A tryptophan, the only one in its chain, sits in a proline-rich loop beside a helix and an acidic strand on the target, a bacterial 2-iminobutanoate/2-iminopropanoate deaminase. The binder is a nanobody that spans these features, mainly with CDR2 and CDR3. All structures here are models, and every effect on binding is a prediction drawn from them.

Target sequence: MEGASIERQTELVLEQMKLCLETVGSSLDDVLKSNVYCTSVDKFAAVNAVYSRYFPSDPPARIFVCVPAWPGPFDIEIDCVAAA

Starting nanobody: QVQLQESGGGLVQAGGSLRLSCAASGSSISLRNVGWYRQAPGKEREFVAGILIADFTNYADSVKGRFTISRDNAKNTVYLQMNSLKPEDTAVYYCAVAPPGYISVSGYLEHLYAYWGQGTQVTVSS

In silico complex, binder last:
């Protein structure tokens, strides 16, 4: 898990976000805003490259935030607000 | 508006177990992120466990394997089963719920949660 690339971590997080959205009857297309959190600023380009594949044509409003640490095992976290 | 009330805290010997409850009223928590946090005296409030919209669960490393979060939608209640308790687990435990429409894949970040309970004291004696 901690050995996974930041790109792979980003894919896993976004796939999990898709499942959460589907559970409430929503989808990635209904995302109004997202916040992307990373442990280091030098990861933003790699994260953004993967992120762009999931939001290719009409991306939601988005903020990238660098945080020094958190309790979880991943180097990236994403949350969002979606229309149902 | 949702209101949260924790219960089930108390004094327990190290190695013992407690089950905390977080009863919600005013709105359903079945499709919302719910988390448990704790705060020991003189410490910052820290994440303990979260249950996400799709019932994925995440735990702080310090409680993984010992604590289990679960949800009973029929009772609009979230539980924290705490086993193998240690003196280090002594704290006030709070439950919290995210606003409707807010999605998180981990539940770790405190700013996710708009509504908080009053807390229940857990004291683990050695």

Numbering is sequential along each chain and follows no antibody scheme. Each variant is compared with the baseline, the best design up to that point.

The first variant changes isoleucine 53 to valine in CDR2, where the isoleucine rests on Thr23 and Val24 of the target helix. The change is predicted to improve binding and is carried forward. Valine keeps Val24 and trades Thr23 for Cys20, while binder Tyr102 loses its hydrogen bond to target Asp79. The shorter side chain may seat better against the helix.

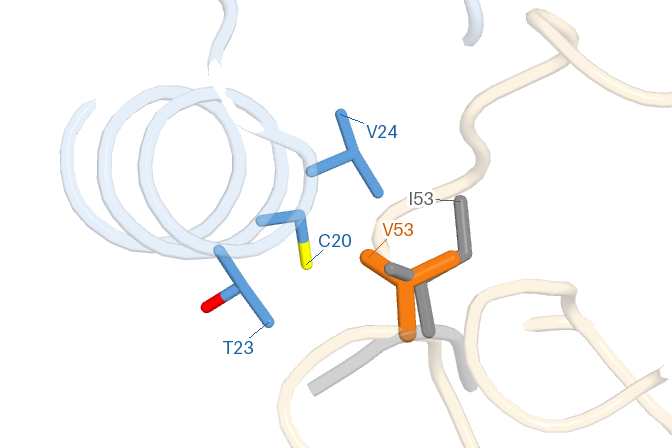
Isoleucine 53 to valine near target Cys20, Thr23 and Val24, with the old side chain gray, the new one orange and target residues blue. These views use one predicted model apiece and draw its polar contacts as dashes; only those that persist from model to model count as bonds in the text.

Phenylalanine 56 to arginine replaces a CDR2 ring that lies on target Gln16 and Leu19. The variant is predicted to perform on par with the baseline and is not retained. Arginine hydrogen-bonds to Gln16, which may offset the lost packing.

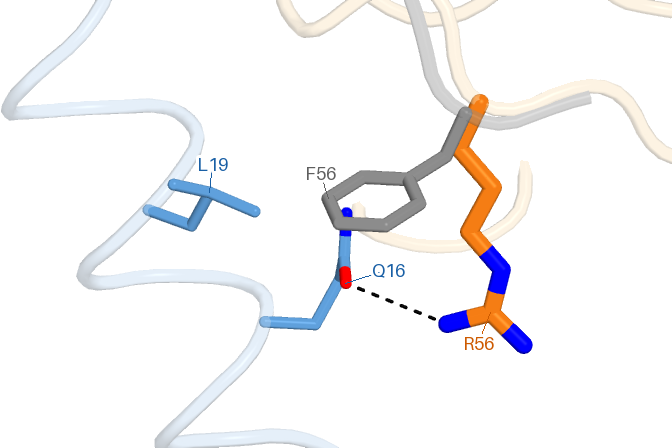
Phenylalanine 56 to arginine, with target Gln16 and Leu19.

Glycine 101 to isoleucine alters a CDR3 residue whose backbone hydrogen-bonds to that of target Ala82. Predicted affinity falls behind the baseline's, and glycine stays. The model gives no reliable placement for this variant, so any explanation is tentative, but a branched side chain may not suit the loop's conformation.

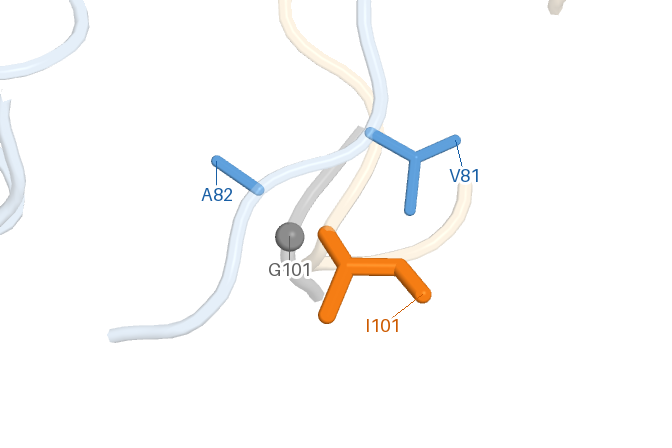
Glycine 101 to isoleucine, with target Val81 and Ala82.

Leucine 109 to phenylalanine changes a CDR3 side chain in contact with target Tyr37 and Trp70. Binding is expected to be stronger, and this variant becomes the baseline. The ring keeps both partners and reaches Glu77, and binder Val105 gains a backbone hydrogen bond with target Ile78. A broad, flat side chain probably covers this aromatic patch better.

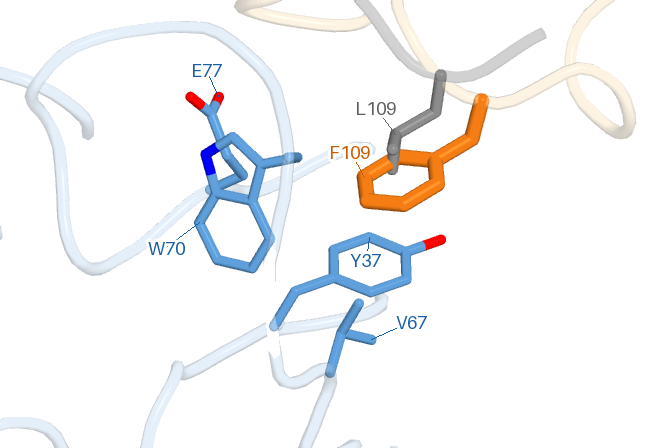
Leucine 109 to phenylalanine, with target Tyr37, Val67, Trp70 and Glu77.

Serine 104 to aspartate affects a CDR3 residue that only grazes target Cys20, Ile78 and Asp79. The predicted outlook for binding is strongly negative, and serine stays. The new carboxylate lies close to target Glu77 and Asp79, and binder His111 loses its hydrogen bond to Asp79. Charge repulsion probably contributes, and added bulk may too.

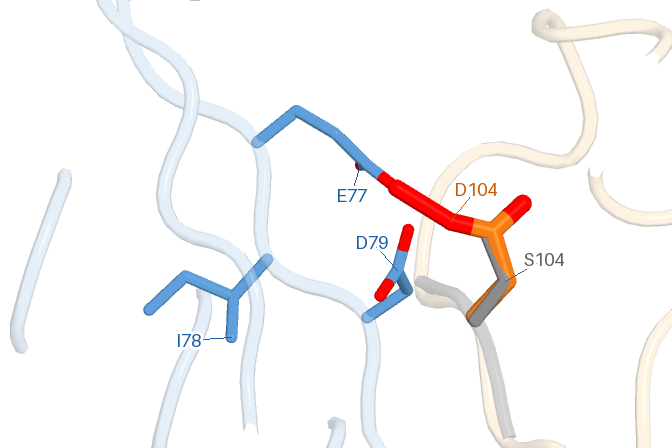
Serine 104 to aspartate, with target Glu77, Ile78 and Asp79.

Valine 105 to isoleucine modifies a CDR3 residue that sits on target Val13, Gln16 and Met17 and hydrogen-bonds through its backbone to Gln16 and Ile78. The change improves predicted binding and is adopted. Isoleucine keeps the packing and the Ile78 bond, while the Gln16 bond gives way to one with Glu77. Binder Asn58 also gains a hydrogen bond to the backbone of target Pro71. The extra carbon likely fills the space beside the helix more fully.

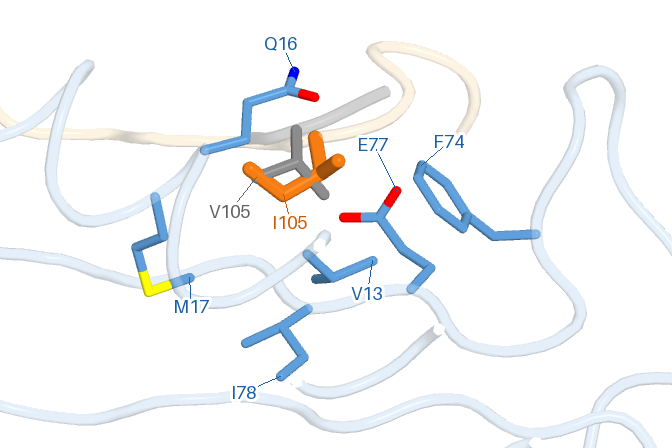
Valine 105 to isoleucine, with target Val13, Gln16, Met17, Phe74, Glu77 and Ile78.

Phenylalanine 56 to arginine is tested again on this baseline, where the ring covers target Gln16, Leu19 and Cys20. Here it is predicted to perform worse, and phenylalanine stays. Arginine touches only Gln16, without the earlier hydrogen bond, and binder Asn58 loses its bond to the target loop. This time nothing appears to compensate for the missing ring.

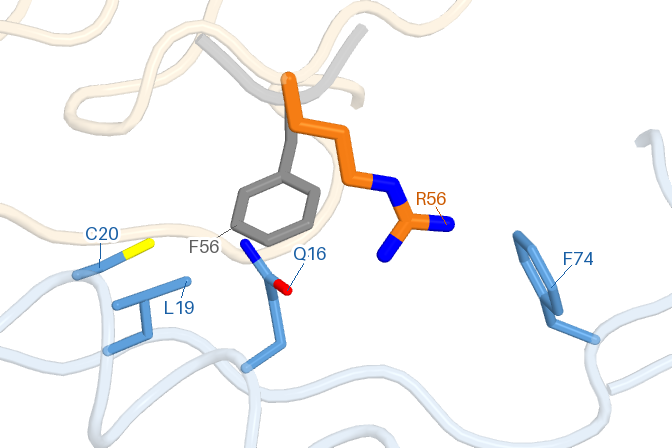
Phenylalanine 56 to arginine, with target Gln16, Leu19, Cys20 and Phe74.

Tyrosine 59 to isoleucine changes a CDR2 residue that merely brushes target Pro71. Computed affinity comes out behind, so the change is dropped. Isoleucine has no consistent target contact, and the neighboring Asn58 loses its hydrogen bond, which suggests an indirect effect through the shape of CDR2.

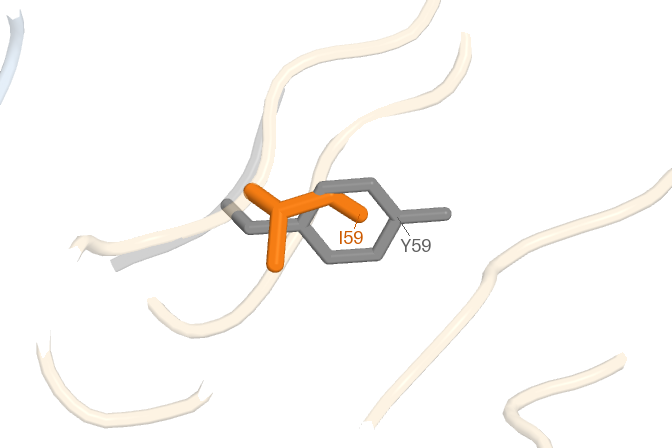
Tyrosine 59 to isoleucine, with no target residue near enough to be drawn.

Serine 106 to lysine replaces a CDR3 residue that hydrogen-bonds to target Glu77 through both backbone and side chain. Binding is expected to be much weaker, and serine stays. Lysine keeps the backbone bond and lies against Phe74 and Glu77, but the side-chain bond disappears. A short, well-placed hydroxyl seems to matter more here than an opposite charge.

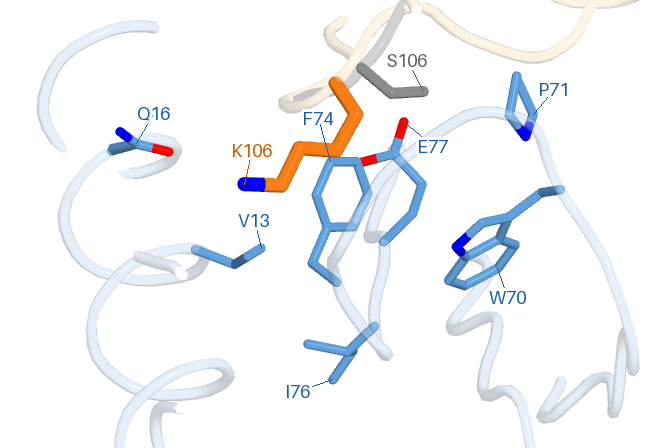
Serine 106 to lysine, with target residues including Trp70, Phe74 and Glu77.

Leucine 31 to valine shortens a CDR1 side chain in faint contact with target Thr23 and Val24. The predicted outlook is neutral, and the baseline stands. Valine settles against Val24, but this peripheral contact apparently adds little.

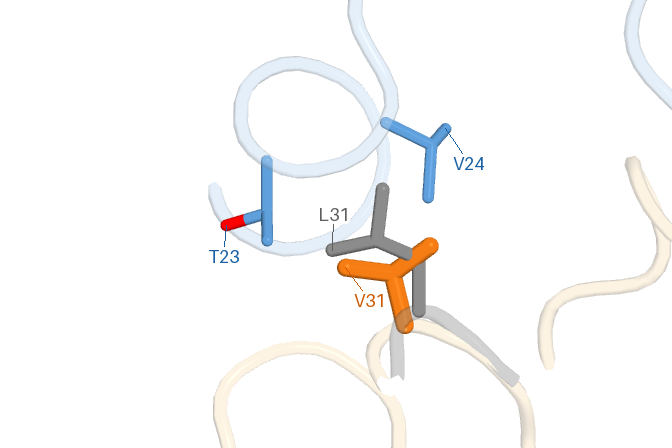
Leucine 31 to valine, with target Thr23 and Val24.

Phenylalanine 109 to tryptophan enlarges the ring that now rests on target Tyr37, Val67 and Glu77. The change leaves predicted binding about where it was and is not adopted. Tryptophan keeps these partners and adds Trp70, suggesting that the patch accepts a larger ring without rewarding it.

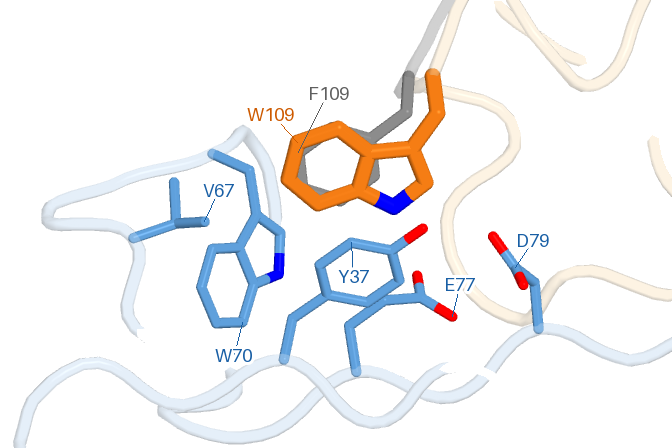
Phenylalanine 109 to tryptophan, with target Tyr37, Val67, Trp70, Glu77 and Asp79.

Phenylalanine 56 to leucine puts an aliphatic side chain in place of the ring on target Gln16, Leu19 and Cys20. The variant is predicted to perform worse and is set aside. Leucine reaches only Gln16, and binder Ile105 loses its backbone bond with target Ile78. Hydrophobicity alone seems insufficient without the ring's breadth.

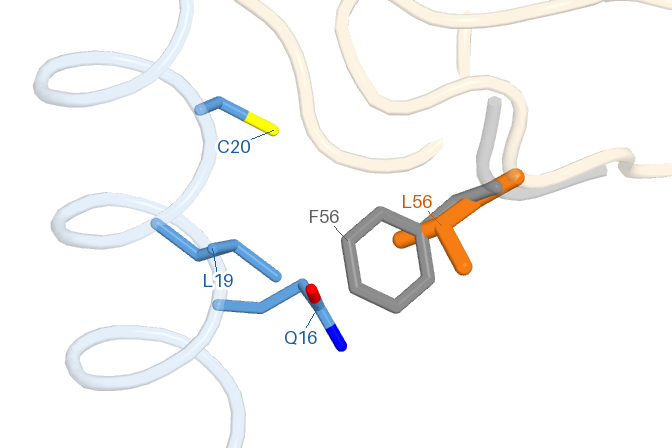
Phenylalanine 56 to leucine, with target Gln16, Leu19 and Cys20.

Asparagine 58 to methionine alters the CDR2 residue that touches target Pro71 and hydrogen-bonds to its backbone. Predicted affinity trails the baseline's, and asparagine stays. Methionine still touches the proline but cannot donate the hydrogen bond, the likely cause of the decline.

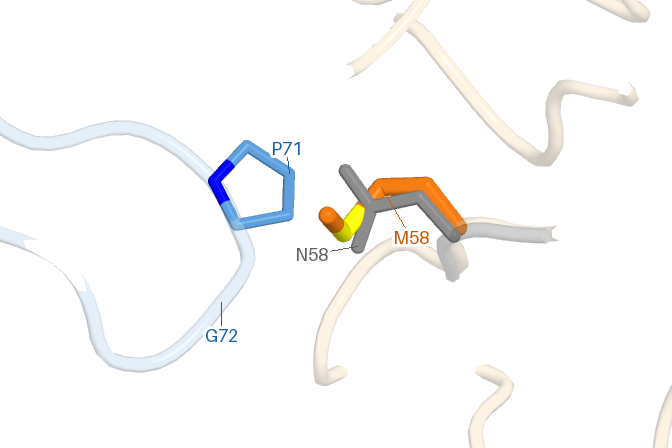
Asparagine 58 to methionine, with target Pro71 and Gly72.

Tyrosine 108 to phenylalanine removes the hydroxyl from a CDR3 ring lying on target Trp70 and Pro71. Binding is expected to match the baseline, which is kept. The contacts are unchanged, so the hydroxyl appears dispensable.

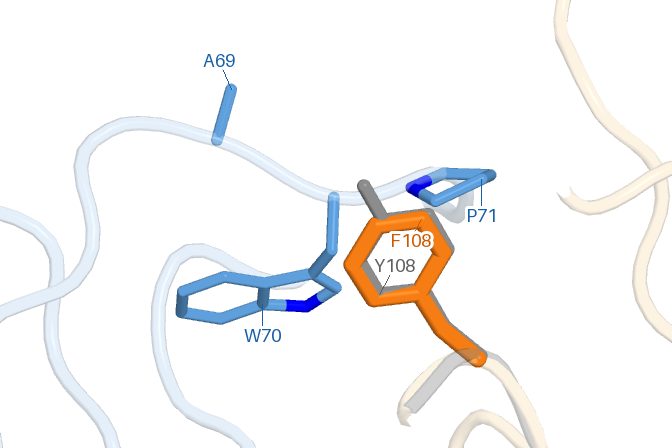
Tyrosine 108 to phenylalanine, with target Ala69, Trp70 and Pro71.

Phenylalanine 109 to leucine restores the starting residue in place of the ring on target Tyr37, Val67 and Glu77. The predicted outlook is strongly negative, and phenylalanine stays. Leucine holds only Tyr37, supporting the inference that this patch needs an aromatic surface.

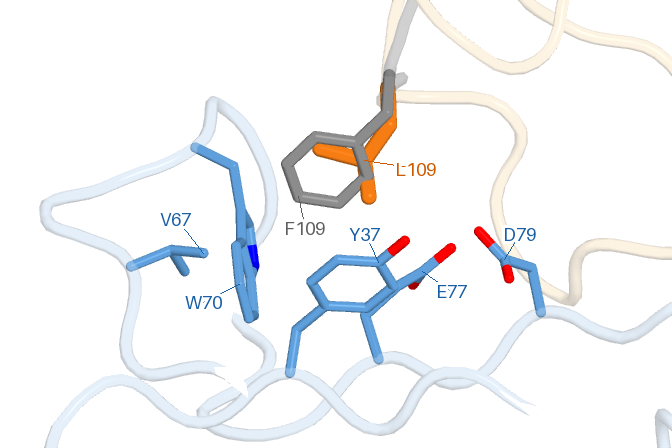
Phenylalanine 109 to leucine, with target Tyr37, Val67, Trp70, Glu77 and Asp79.

Serine 104 to tyrosine replaces a side chain that, in this baseline, hydrogen-bonds to target Glu77. The change is predicted to impair binding severely and is dropped. Tyrosine lies against Asp79 without the Glu77 bond, and binder His111 loses its bonds to target Tyr37 and Asp79. The ring probably crowds this polar network.

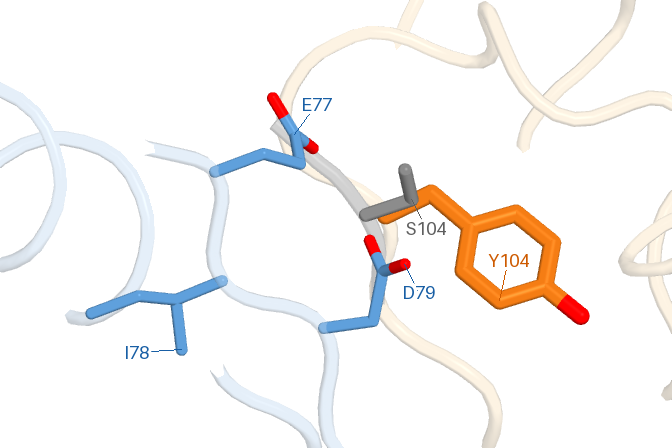
Serine 104 to tyrosine, with target Glu77, Ile78 and Asp79.

Serine 104 to methionine places a flexible, nonpolar chain at the same position facing target Glu77. The variant is predicted to perform far worse, and serine stays. Methionine only skims Ile78 and Asp79, and the backbone bond between binder Ile105 and target Ile78 is lost. Since charged, aromatic and flexible replacements all fare badly, limited room is a plausible common cause.

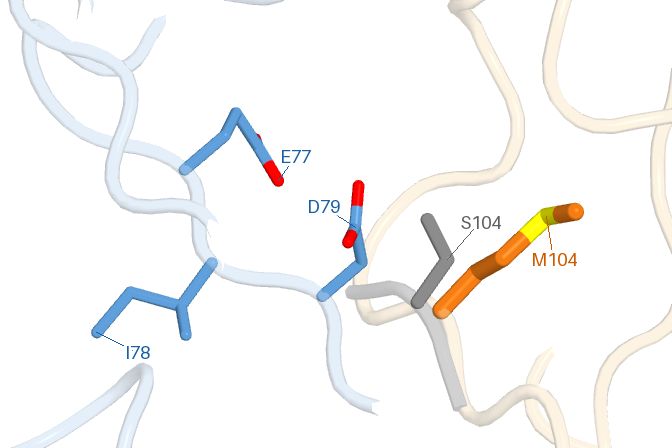
Serine 104 to methionine, with target Glu77, Ile78 and Asp79.

Isoleucine 103 to leucine reshapes a CDR3 residue that contacts target Cys20, Leu21 and Cys80 and pairs with the Cys80 backbone. Predicted affinity comes out ahead, and the change is carried forward. Leucine preserves these interactions and adds Met17. Branching farther from the backbone may fit the groove between helix and strand better.

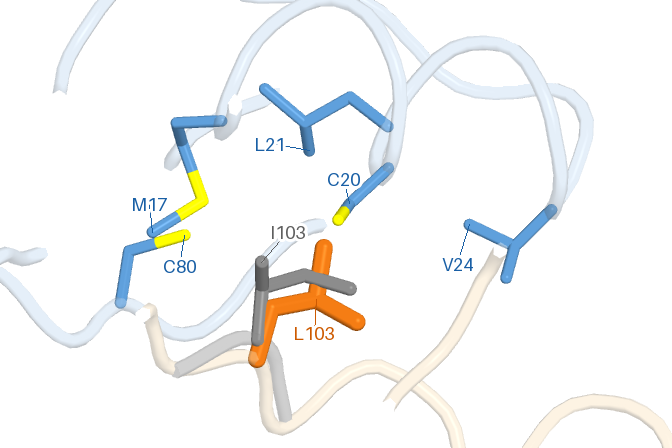
Isoleucine 103 to leucine, with target Met17, Cys20, Leu21, Val24 and Cys80.

Tyrosine 108 to arginine exchanges the ring on target Trp70 and Pro71 for a charged chain. Binding is expected to be much weaker, and tyrosine stays. Arginine scarcely meets Pro71, and binder Phe47 and Asn58 lose contact with that proline too. The ring likely helps hold the nanobody against this loop.

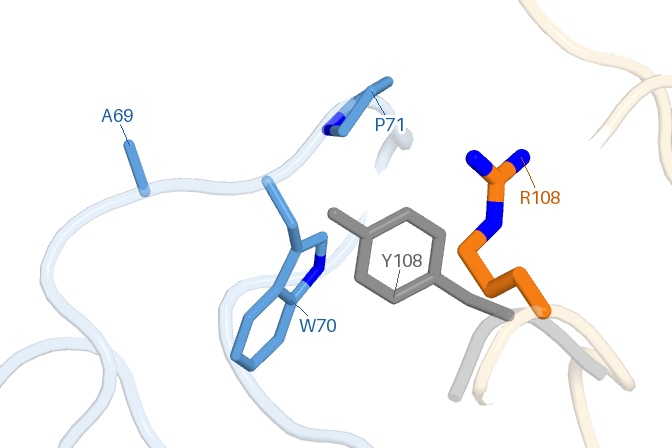
Tyrosine 108 to arginine, with target Ala69, Trp70 and Pro71.

The best design overall carries isoleucine 53 to valine, isoleucine 103 to leucine, valine 105 to isoleucine and leucine 109 to phenylalanine. It is predicted to bind far better than the starting nanobody, and its interface is modeled with confidence.

Final nanobody: QVQLQESGGGLVQAGGSLRLSCAASGSSISLRNVGWYRQAPGKEREFVAGILVADFTNYADSVKGRFTISRDNAKNTVYLQMNSLKPEDTAVYYCAVAPPGYLSISGYFEHLYAYWGQGTQVTVSS

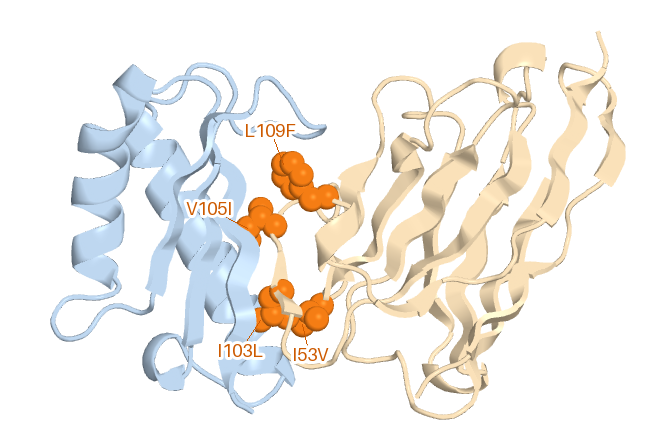
The final complex, with the target pale blue, the binder pale orange and side chains that differ from the start as orange spheres.

Against this target, the predictions favor a CDR3 whose backbone pairs with the strand at target Ile78, Cys80 and Ala82. Binder Leu103 and Ile105 supply aliphatic packing against the adjacent helix, which CDR2 covers with a compact valine at 53 and an aromatic ring at 56. Rings are also favored at binder 108, on target Trp70 and Pro71, and at 109, on target Tyr37 and Val67. The preferred polar contacts come from binder Ser106 to target Glu77 and from binder Asn58 to the target Pro71 backbone, with binder His111 bonding to target Tyr37 and Asp79 in the final model.

The predictions also favor keeping the binder's Gly101, Ser104 and Tyr59. They argue against bulk or negative charge at 104, lysine at 106 despite the acidic surface, and giving up the rings at 56, 108 or 109.